# Interface mutations in a minibinder against a bacterial pyridoxamine 5'-phosphate oxidase domain

The target was a bacterial protein containing a pyridoxamine 5'-phosphate oxidase N-terminal domain, and the binder was a helical miniprotein of 86 residues.

Target sequence: MELVNKSKKGKLSSKEIDEFLALPIIARIATVKPDGAPHVAPVWQQWDGEAMWVIPRSQSSWYANLSREPRVCISCADDINPEHARVTIEGIAEVVSGPVPLIGQVKQIADEMAIRYMGPEGPSYGAKTAGRLRYLVKITPTKITSWRGEWHKRYIVTE

Starting binder sequence: SKEARRLIKEADRIYEKVKNDEIDNKELAKELRKLAKKLAKYRKKIKDKSKRRRLRIAIRMIADKGADNREYVERYLAMIIVILSQ

A model of the two together, with the target as the first chain:
Amino acid sequence: MELVNKSKKGKLSSKEIDEFLALPIIARIATVKPDGAPHVAPVWQQWDGEAMWVIPRSQSSWYANLSREPRVCISCADDINPEHARVTIEGIAEVVSGPVPLIGQVKQIADEMAIRYMGPEGPSYGAKTAGRLRYLVKITPTKITSWRGEWHKRYIVTE
Amino acid sequence: SKEARRLIKEADRIYEKVKNDEIDNKELAKELRKLAKKLAKYRKKIKDKSKRRRLRIAIRMIADKGADNREYVERYLAMIIVILSQ
């Protein structure tokens, strides 16, 4: 028998959401295809405490989707640690700049994401594709849902 | 600025000690908390709201999760250096 539940369970505070989204957990972005069907892509993200930033390449299908239908949903979930902490962000996508190469504000956020997901040498890997055109996209949350520990109460059958 | 360059040097010094395994966890936690206080003060001078918020989160990662996970310490010290260099 395994001893568990040493950590707090339930919704994450805003500070805990900030810290969770700072971990190198791949985000999954849901977008709407032209025919209305769902599409999901794995992406790097940068959370700044109020908005989530993503940097699609100009030719990506999920960029094309969000540029047409800006309502998106982002899921970040920890599959490794037993608490299975998770944050879901429903939000509105706004193209802030682009298409541009990896320069200026796009480079600043891309370098930070590369450090998060690849480690301190991440920006040197990004430099190899710096000429590829990208958009900087800001996702402003309309609803944030979070949980760690036991199943979210919505899924718990009490009777 | 001169203050940003000084903070970058301090962050880099701690980063090198962690990378080279030249600092124990107790002393690392002390140095990270000291740096975090200085960074928090400097952050208030940053006009760009997104940059200010991103730095706040990086500061929390070295202050709150610091010595418990050295890989994250290396990443967030590197990230702080990058943010301060912007």
């Amino acid at each position: 028998m395994e001893l568990v539940n040493k950590s707090k369970k339930g919704k994450l505070s805003s500070k805990e959401i900030d810290e969770f989204l700072a971990l190198p957990i791949i985000a999954r972005i849901a977008t709407v295809k032209p025919d209305g069907a769902p599409h999901v892509a794995p992406v790097w993200q940068q959370w700044d405490g109020e908005a989530m930033w993503v940097i699609p390449r100009s030719q990506s299908s999920w960029y094309a989707n969000l540029s047409r239908e800006p309502r998106v949903c982002i899921s970040c979930a920890d599959d490794i640690n037993p608490e299975h902490a998770r944050v879901t962000i429903e939000g509105i996508a706004e193209v802030v700049s682009g298409p541009v190469p990896l320069i200026g504000q796009v480079k600043q956020i891309a370098d930070e994401m590369a450090i998060r997901y690849m480690g301190p040498e991440g920006p040197s890997y990004g430099a190899k594709t710096a000429g590829r055109l990208r958009y900087l996209v800001k996702i402003t949350p309309t609803k944030i849902t979070s949980w760690r520990g036991e199943w979210h109460k919505r899924y718990i059958v009490t009777e | 600025s001169k203050e940003a360059r000084r903070l970058i040097k301090e962050a880099d010094r701690i980063y090198e000690k962690v990378k080279n395994d030249e600092i124990d966890n107790k002393e690392l936690a002390k140095e990270l908390r000291k740096l975090a206080k200085k960074l928090a003060k400097y952050r208030k001078k940053i006009k760009d709201k997104s940059k200010r918020r991103r730095l706040r989160i990086a500061i929390r990662m070295i202050a709150d999760k610091g010595a418990d996970n050295r890989e994250y310490v290396e990443r967030y010290l590197a990230m702080i250096i990058v943010i301060l260099s912007q």

The site on the target comprised two largely helical stretches, Lys15 to Pro24 and Gln108 to Pro120, together with the loop from Gln46 to Glu50 and the nearby Trp53. It was rich in acidic residues, including Asp18, Glu19, Asp48, Glu50 and Glu112, and the binder faced it mainly with helices 3 and 4. All structures and binding effects described here were inferred by computation, and none was observed experimentally. Each mutant was made from the best design so far and compared with it.

## The acidic loop and its flanking helices

Mutant I57R, A78V, M79V showed greatly diminished predicted binding and was discarded. In binder helix 3, Ile57 had rested against target Asp18, Trp47 and Asp48; arginine formed a salt bridge with Asp18 but lost Trp47. In helix 4, Val78 kept the alanine's contacts with target Ile115 and Pro120, whereas Val79 reached only Ile115, giving up the methionine's contacts with Glu112 and Arg116. Binder Ser50 and Arg54 also lost contacts with the acidic loop. The lost packing may have outweighed the new charge pair, although no mutation could be blamed individually.

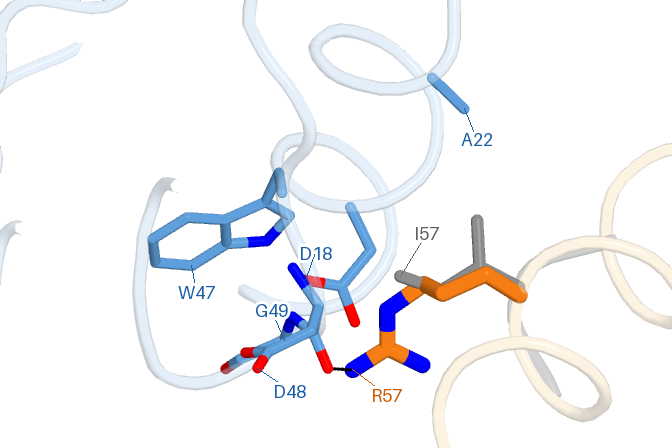
Binder mutation I57R beside target Asp18, Trp47 and Asp48, with the old side chain in gray, the new one in orange and target residues in blue. In every panel, a dashed line is a polar contact in that particular model; only those that persist from model to model count as bonds in the text.

Per the model, R53K probably left recognition of the target intact, and the starting design was retained. Binder Arg53, in helix 3, had formed salt bridges with target Asp48 and Glu50 and a hydrogen bond to the Asp48 backbone. Lysine still lay against both residues but kept only the Glu50 salt bridge. A long, positively charged side chain thus appeared sufficient here, even without arginine's fuller hydrogen bonding.

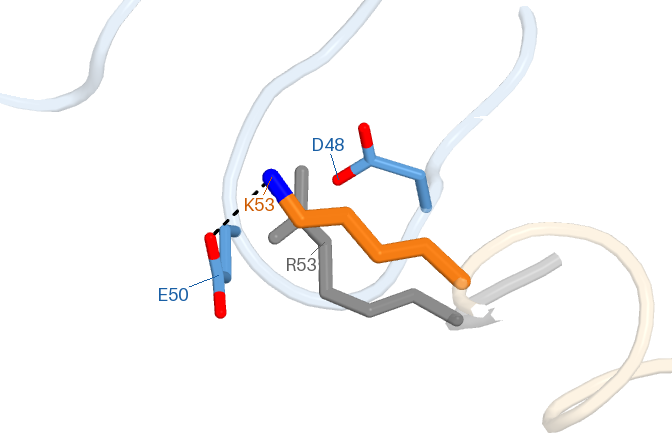
Binder mutation R53K beside target Asp48 and Glu50.

Relative to the best design so far, R53Y, R75M and A78I together greatly weakened the modelled association and were not kept. The mutant could not be placed reliably on the target, so its contacts were unknown. It removed a positive charge facing the acidic loop, enlarged the binder residue beside target Ile115 and Pro120, and replaced binder Arg75, which had donated a hydrogen bond from helix 4 to the backbone of target Arg116. Any of these changes could have contributed.

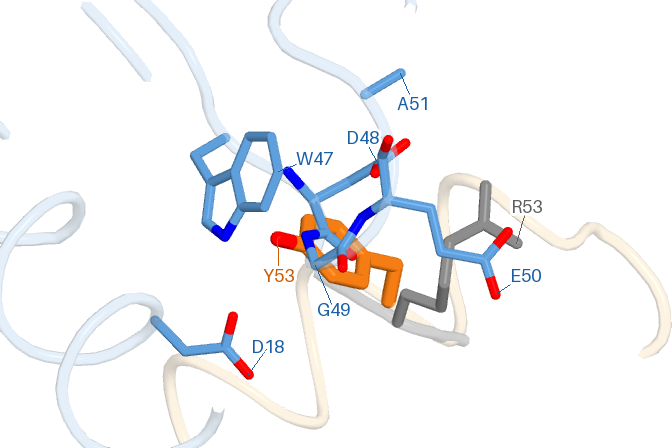
Binder mutation R53Y, superposed on the earlier design's pose, near target Trp47, Asp48 and Glu50.

K49L made predicted binding no different and was not adopted. Neither lysine nor leucine at this helix 3 position made a persistent contact with the target. Binder Arg53 lost its hydrogen bond to the backbone of target Asp48, again suggesting that this particular bond was dispensable.

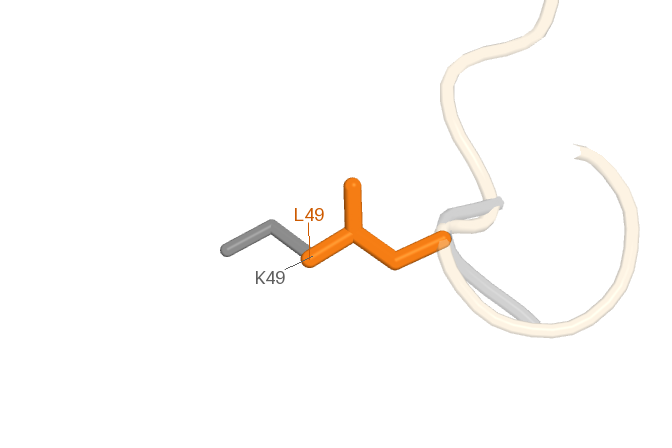
Binder mutation K49L, with no target residue close enough to be drawn.

Against the best design so far, R60K, M61E and R75Q were predicted to give a far poorer binder and were discarded. No dependable model of the complex emerged. In helix 3, binder Arg60 had touched target Lys15 and paired with Asp18, while binder Met61 had lain against target Glu19 and Ala22. A glutamate at position 61 might be repelled by Glu19, and the shorter Gln75 might not reach the backbone of target Arg116, but these effects were not separated.

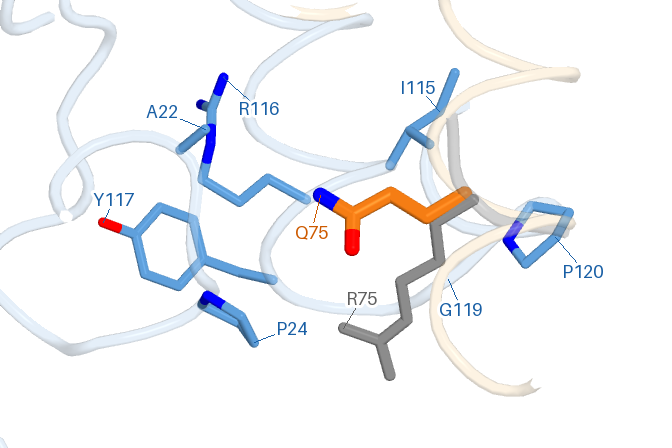
Binder mutation R75Q, superposed on the earlier design's pose, near target Arg116, Gly119 and Pro120.

## The binder's C terminus and the face of helices 3 and 4

Mutant Q86N showed enhanced predicted binding and became the best design so far. The binder's terminal Gln86 had lain against target Gln108 and hydrogen-bonded to Glu112. Asparagine, one methylene shorter, only grazed Gln108, but that target residue gained hydrogen bonds with binder Arg54 and the backbone of binder Ile83. The benefit may therefore have been indirect, with the smaller amide leaving room for Gln108 to engage other partners.

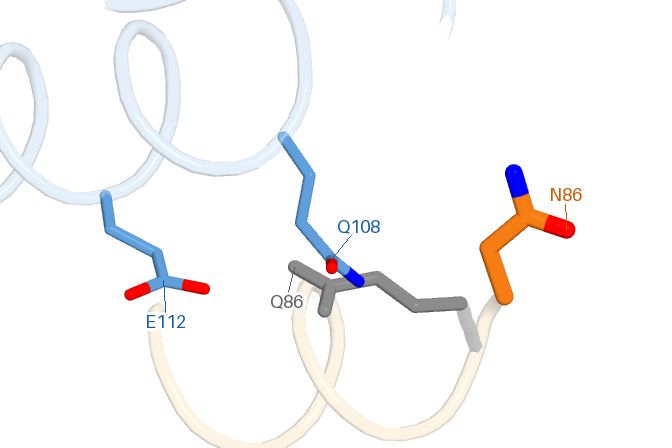
Binder mutation Q86N beside target Gln108 and Glu112.

According to the model, Y76L probably preserved recognition of the target, but it was not carried forward. Binder Tyr76, in helix 4, had touched target Ala22 and hydrogen-bonded to its backbone, whereas leucine made no lasting contact. New packing appeared between binder Ser50 and target Trp53, and between binder Arg75 and target Arg116. The tyrosine's contacts seemed either minor or offset by these gains.

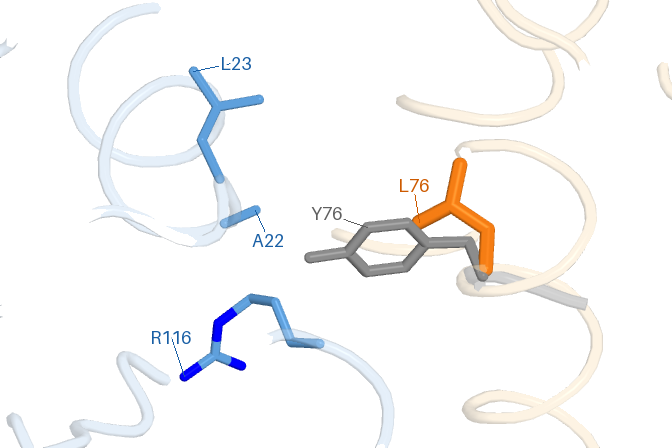
Binder mutation Y76L beside target Ala22, Leu23 and Arg116.

Relative to the best design so far, R53E sharply weakened the computed association and was rejected. The arginine's salt bridges with target Asp48 and Glu50 disappeared, the glutamate found no stable partner, and the binder sat differently on the target. Repulsion from the acidic loop was the likely cause. Together with the tolerance of lysine, this suggested that the sign of the charge mattered more at position 53 than the exact side chain.

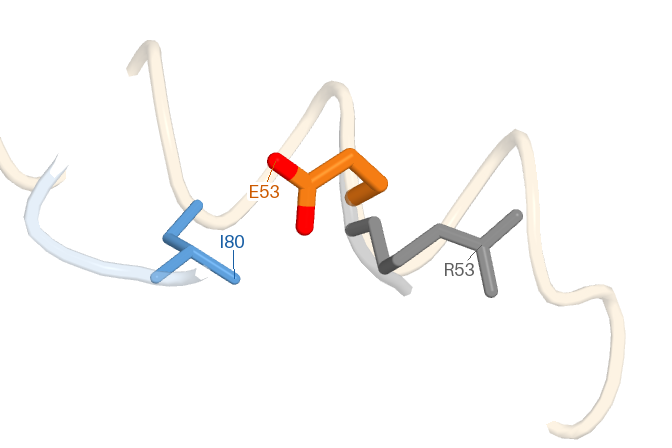
Binder mutation R53E, with the earlier binder superposed on the mutant's pose and target Ile80 drawn.

A58L, R60Y and A78G together made predicted binding stronger, and all three joined Q86N in the best design so far. At binder position 60, tyrosine exchanged the arginine's salt bridge with target Asp18 for packing against Lys15, whose aliphatic stem can suit an aromatic ring. Binder Arg56 took over the pairing with Asp18. Leu58, in helix 3, made no consistent target contact, like the alanine before it, and Gly78 only brushed target Ile115 where alanine had met both Ile115 and Pro120.

Elsewhere, binder Arg75 gained packing against target Arg116, and binder Val82 against target Gln108, although the Ile83 backbone lost its hydrogen bond. Removing the methyl group at position 78 may have let helix 4 settle differently, but the improvement could be assigned only to the three mutations together.

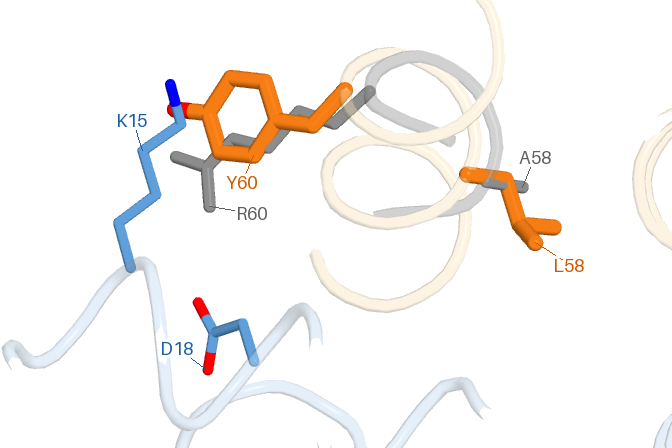
Binder mutations R60Y and A58L, shown with target Lys15 and Asp18.

## Helix 4 near target Arg116, and positions outside the interface

Against the best design so far, M61A, R75I and Y76L were predicted to leave a much poorer binder and were not kept. The mutant had no well-defined placement on the target. Binder Met61 and Tyr76 had both contacted target Ala22, while binder Arg75 had engaged target Arg116 and Gly119. Since Y76L alone had been tolerated in an earlier design, the shortened residue 61, the loss of Arg75 or the combination seemed the more likely cause.

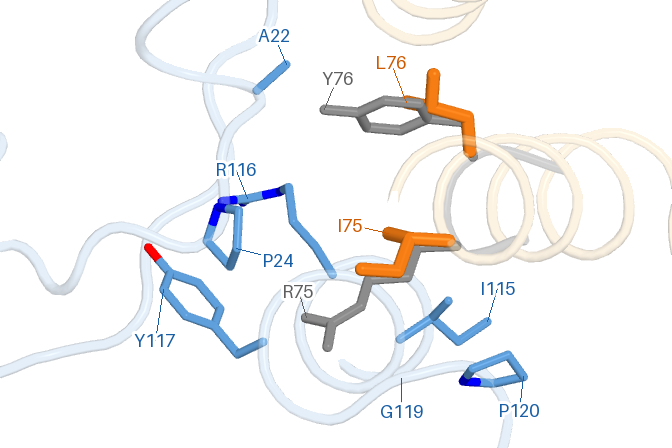
Binder mutations R75I and Y76L, superposed on the earlier design's pose, near target Ala22, Arg116 and Gly119.

In mutant N25D, predicted binding was preserved, and the mutation was not adopted. Position 25 lay in binder helix 2 and had no regular contact with the target as either residue. The added negative charge was presumably too remote from the acidic site to matter.

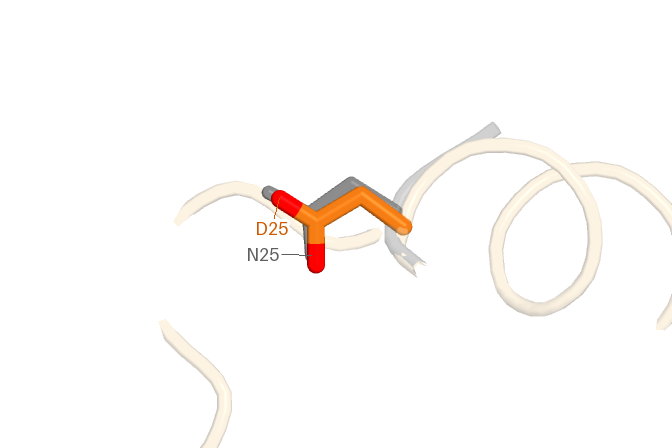
Binder mutation N25D, with no target residue near enough to be shown.

Per the model, R75V probably impaired recognition of the target severely, and it was discarded. Binder Arg75 had lain along target Arg116 and Gly119 and hydrogen-bonded to the Arg116 backbone; with valine, the complex could not be modelled with confidence. A short, branched hydrocarbon offers neither the reach nor the donor groups of arginine and is less favorable in a helix. This single mutation showed that replacing Arg75 could suffice to explain the earlier mutants carrying methionine, glutamine or isoleucine there, without excluding harm from their other mutations.

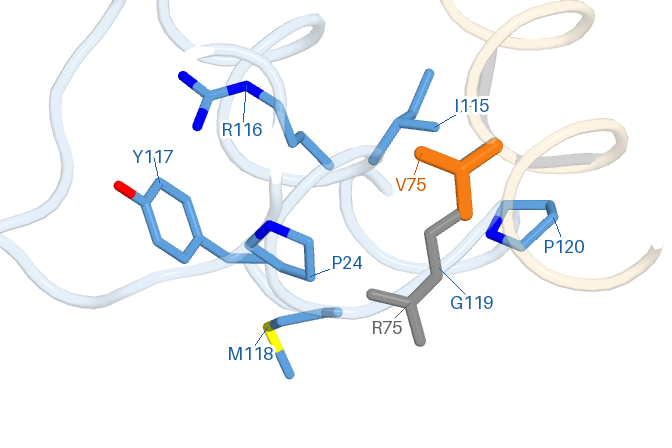
Binder mutation R75V, superposed on the earlier design's pose, near target Arg116, Tyr117, Gly119 and Pro120.

Relative to the best design so far, D12R did not appreciably alter the predicted association and was not retained. Neither residue at this helix 1 position held a target contact, although binder Arg54 gained packing against target Ile109. Positive charge added away from the interface appeared to bring no advantage.

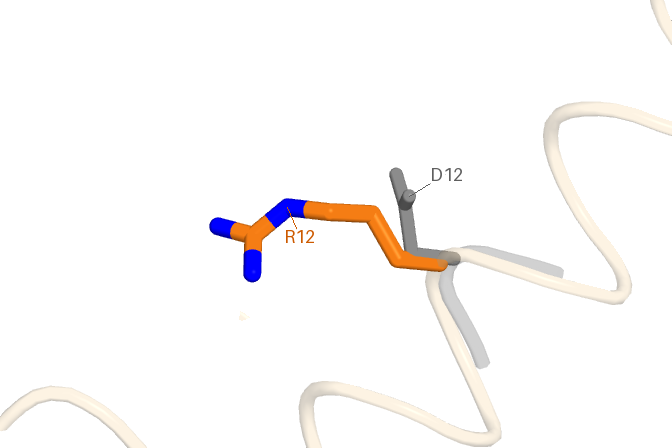
Binder mutation D12R, with no target residue within drawing range.

## The target surface from Gln108 to Pro120

K51H, R54E and I83V together made modelled binding much weaker and were rejected. In binder helix 3, His51 packed against and hydrogen-bonded to target Gln108, which lysine had scarcely reached. However, binder Arg54 had spanned target Gln46, Asp48 and Glu112, forming a salt bridge with the last. Its replacement hydrogen-bonded to Gln46 but brought a negative charge close to Glu112. Binder Val83 made only marginal contact where isoleucine had rested on Glu112. The charge reversal was a plausible main cause, although it was not tested alone.

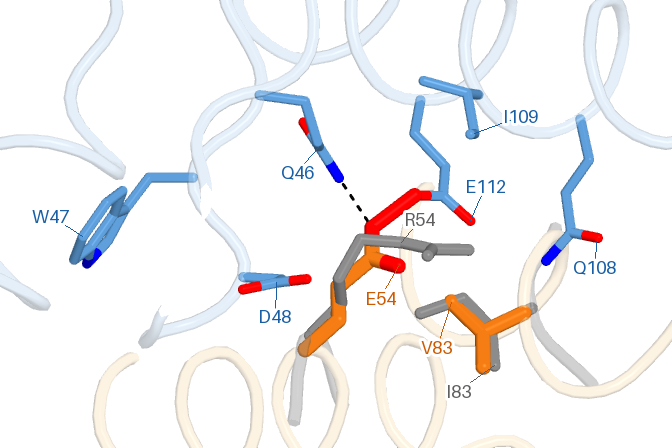
Binder mutations R54E and I83V beside target Gln46, Asp48, Gln108 and Glu112.

Against the best design so far, K51F, E74R and Y76E were predicted to yield a far poorer binder and were discarded. Binder Phe51 and Arg74 turned glancing contacts into packing against target Gln108 and Pro120, respectively. Glu76 lost the tyrosine's contacts with target Ala22, and binder Arg75 shifted its packing from target Arg116 to Ile115. Leucine at position 76 had lost the same Ala22 contacts without penalty, so that loss alone was an unlikely explanation. A new carboxylate near an acidic surface, or disturbance of Arg75 by its altered neighbors, may have contributed.

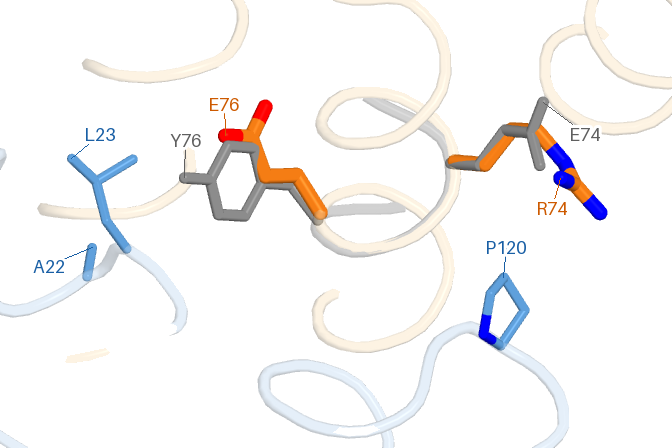
Binder mutations Y76E and E74R beside target Ala22, Leu23 and Pro120.

Mutant E74K, V82Y, I83Y showed greatly diminished predicted binding and was not kept. In binder helix 4, Lys74 only skimmed target Pro120, as glutamate had. Tyr82 retained the valine's contacts with target Gln108, Asp111 and Glu112, adding Ile115 and a hydrogen bond to Asp111, but Tyr83 largely lost the isoleucine's contact with Glu112. Binder Arg54, Tyr76 and Asn86 also lost packing against target Glu112, Ala22 and Gln108, respectively. Two adjacent bulky rings may have gained local contacts at the expense of the wider fit.

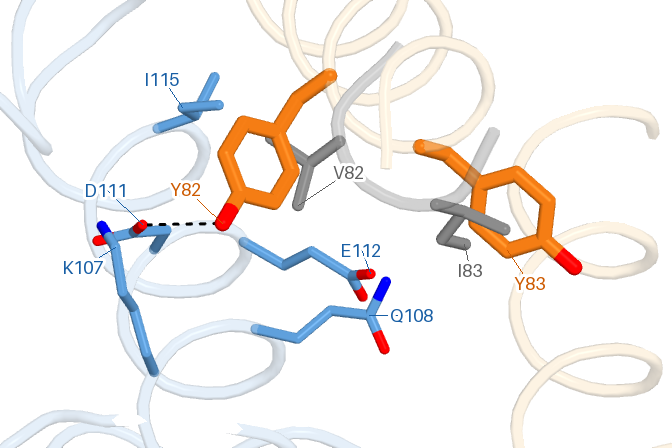
Binder mutations V82Y and I83Y beside target Gln108, Asp111, Glu112 and Ile115.

## The interface as a whole

The best design overall carried A58L, R60Y, A78G and Q86N. It was predicted to bind better than the starting design, and its interface was modelled with confidence.

Final binder sequence: SKEARRLIKEADRIYEKVKNDEIDNKELAKELRKLAKKLAKYRKKIKDKSKRRRLRILIYMIADKGADNREYVERYLGMIIVILSN

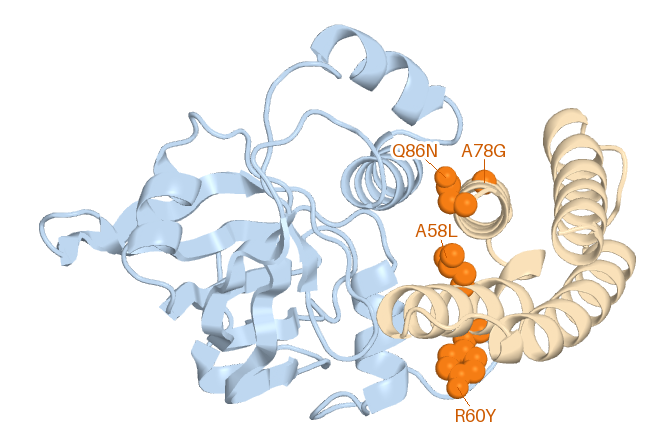
The whole final complex, with the target in pale blue, the binder in pale orange and side chains that differ from the start as orange spheres.

The predictions favored a binder that met this target's acidic residues with well-placed positive charges from helix 3: arginine or lysine at position 53 for the loop bearing Asp48 and Glu50, Arg54 for Glu112, and an arginine for Asp18, supplied by position 56 once Tyr60 lay against target Lys15. In helix 4 they favored Arg75, reaching the backbone of target Arg116. Binder Ile57, Met61, Met79, Val82 and Ile83 supplied nonpolar packing that appeared worth preserving, although each was changed only in combination. The shorter asparagine was preferred at position 86, and Gly78 was favored in the company of Leu58 and Tyr60.

The predictions argued most directly against a negative charge at binder position 53 and against replacing Arg75. Less directly, they disfavored glutamate at positions 54, 61 and 76, branched residues at 78 and 79, and paired aromatic rings at 82 and 83. Single charge changes outside the interface brought no predicted gain.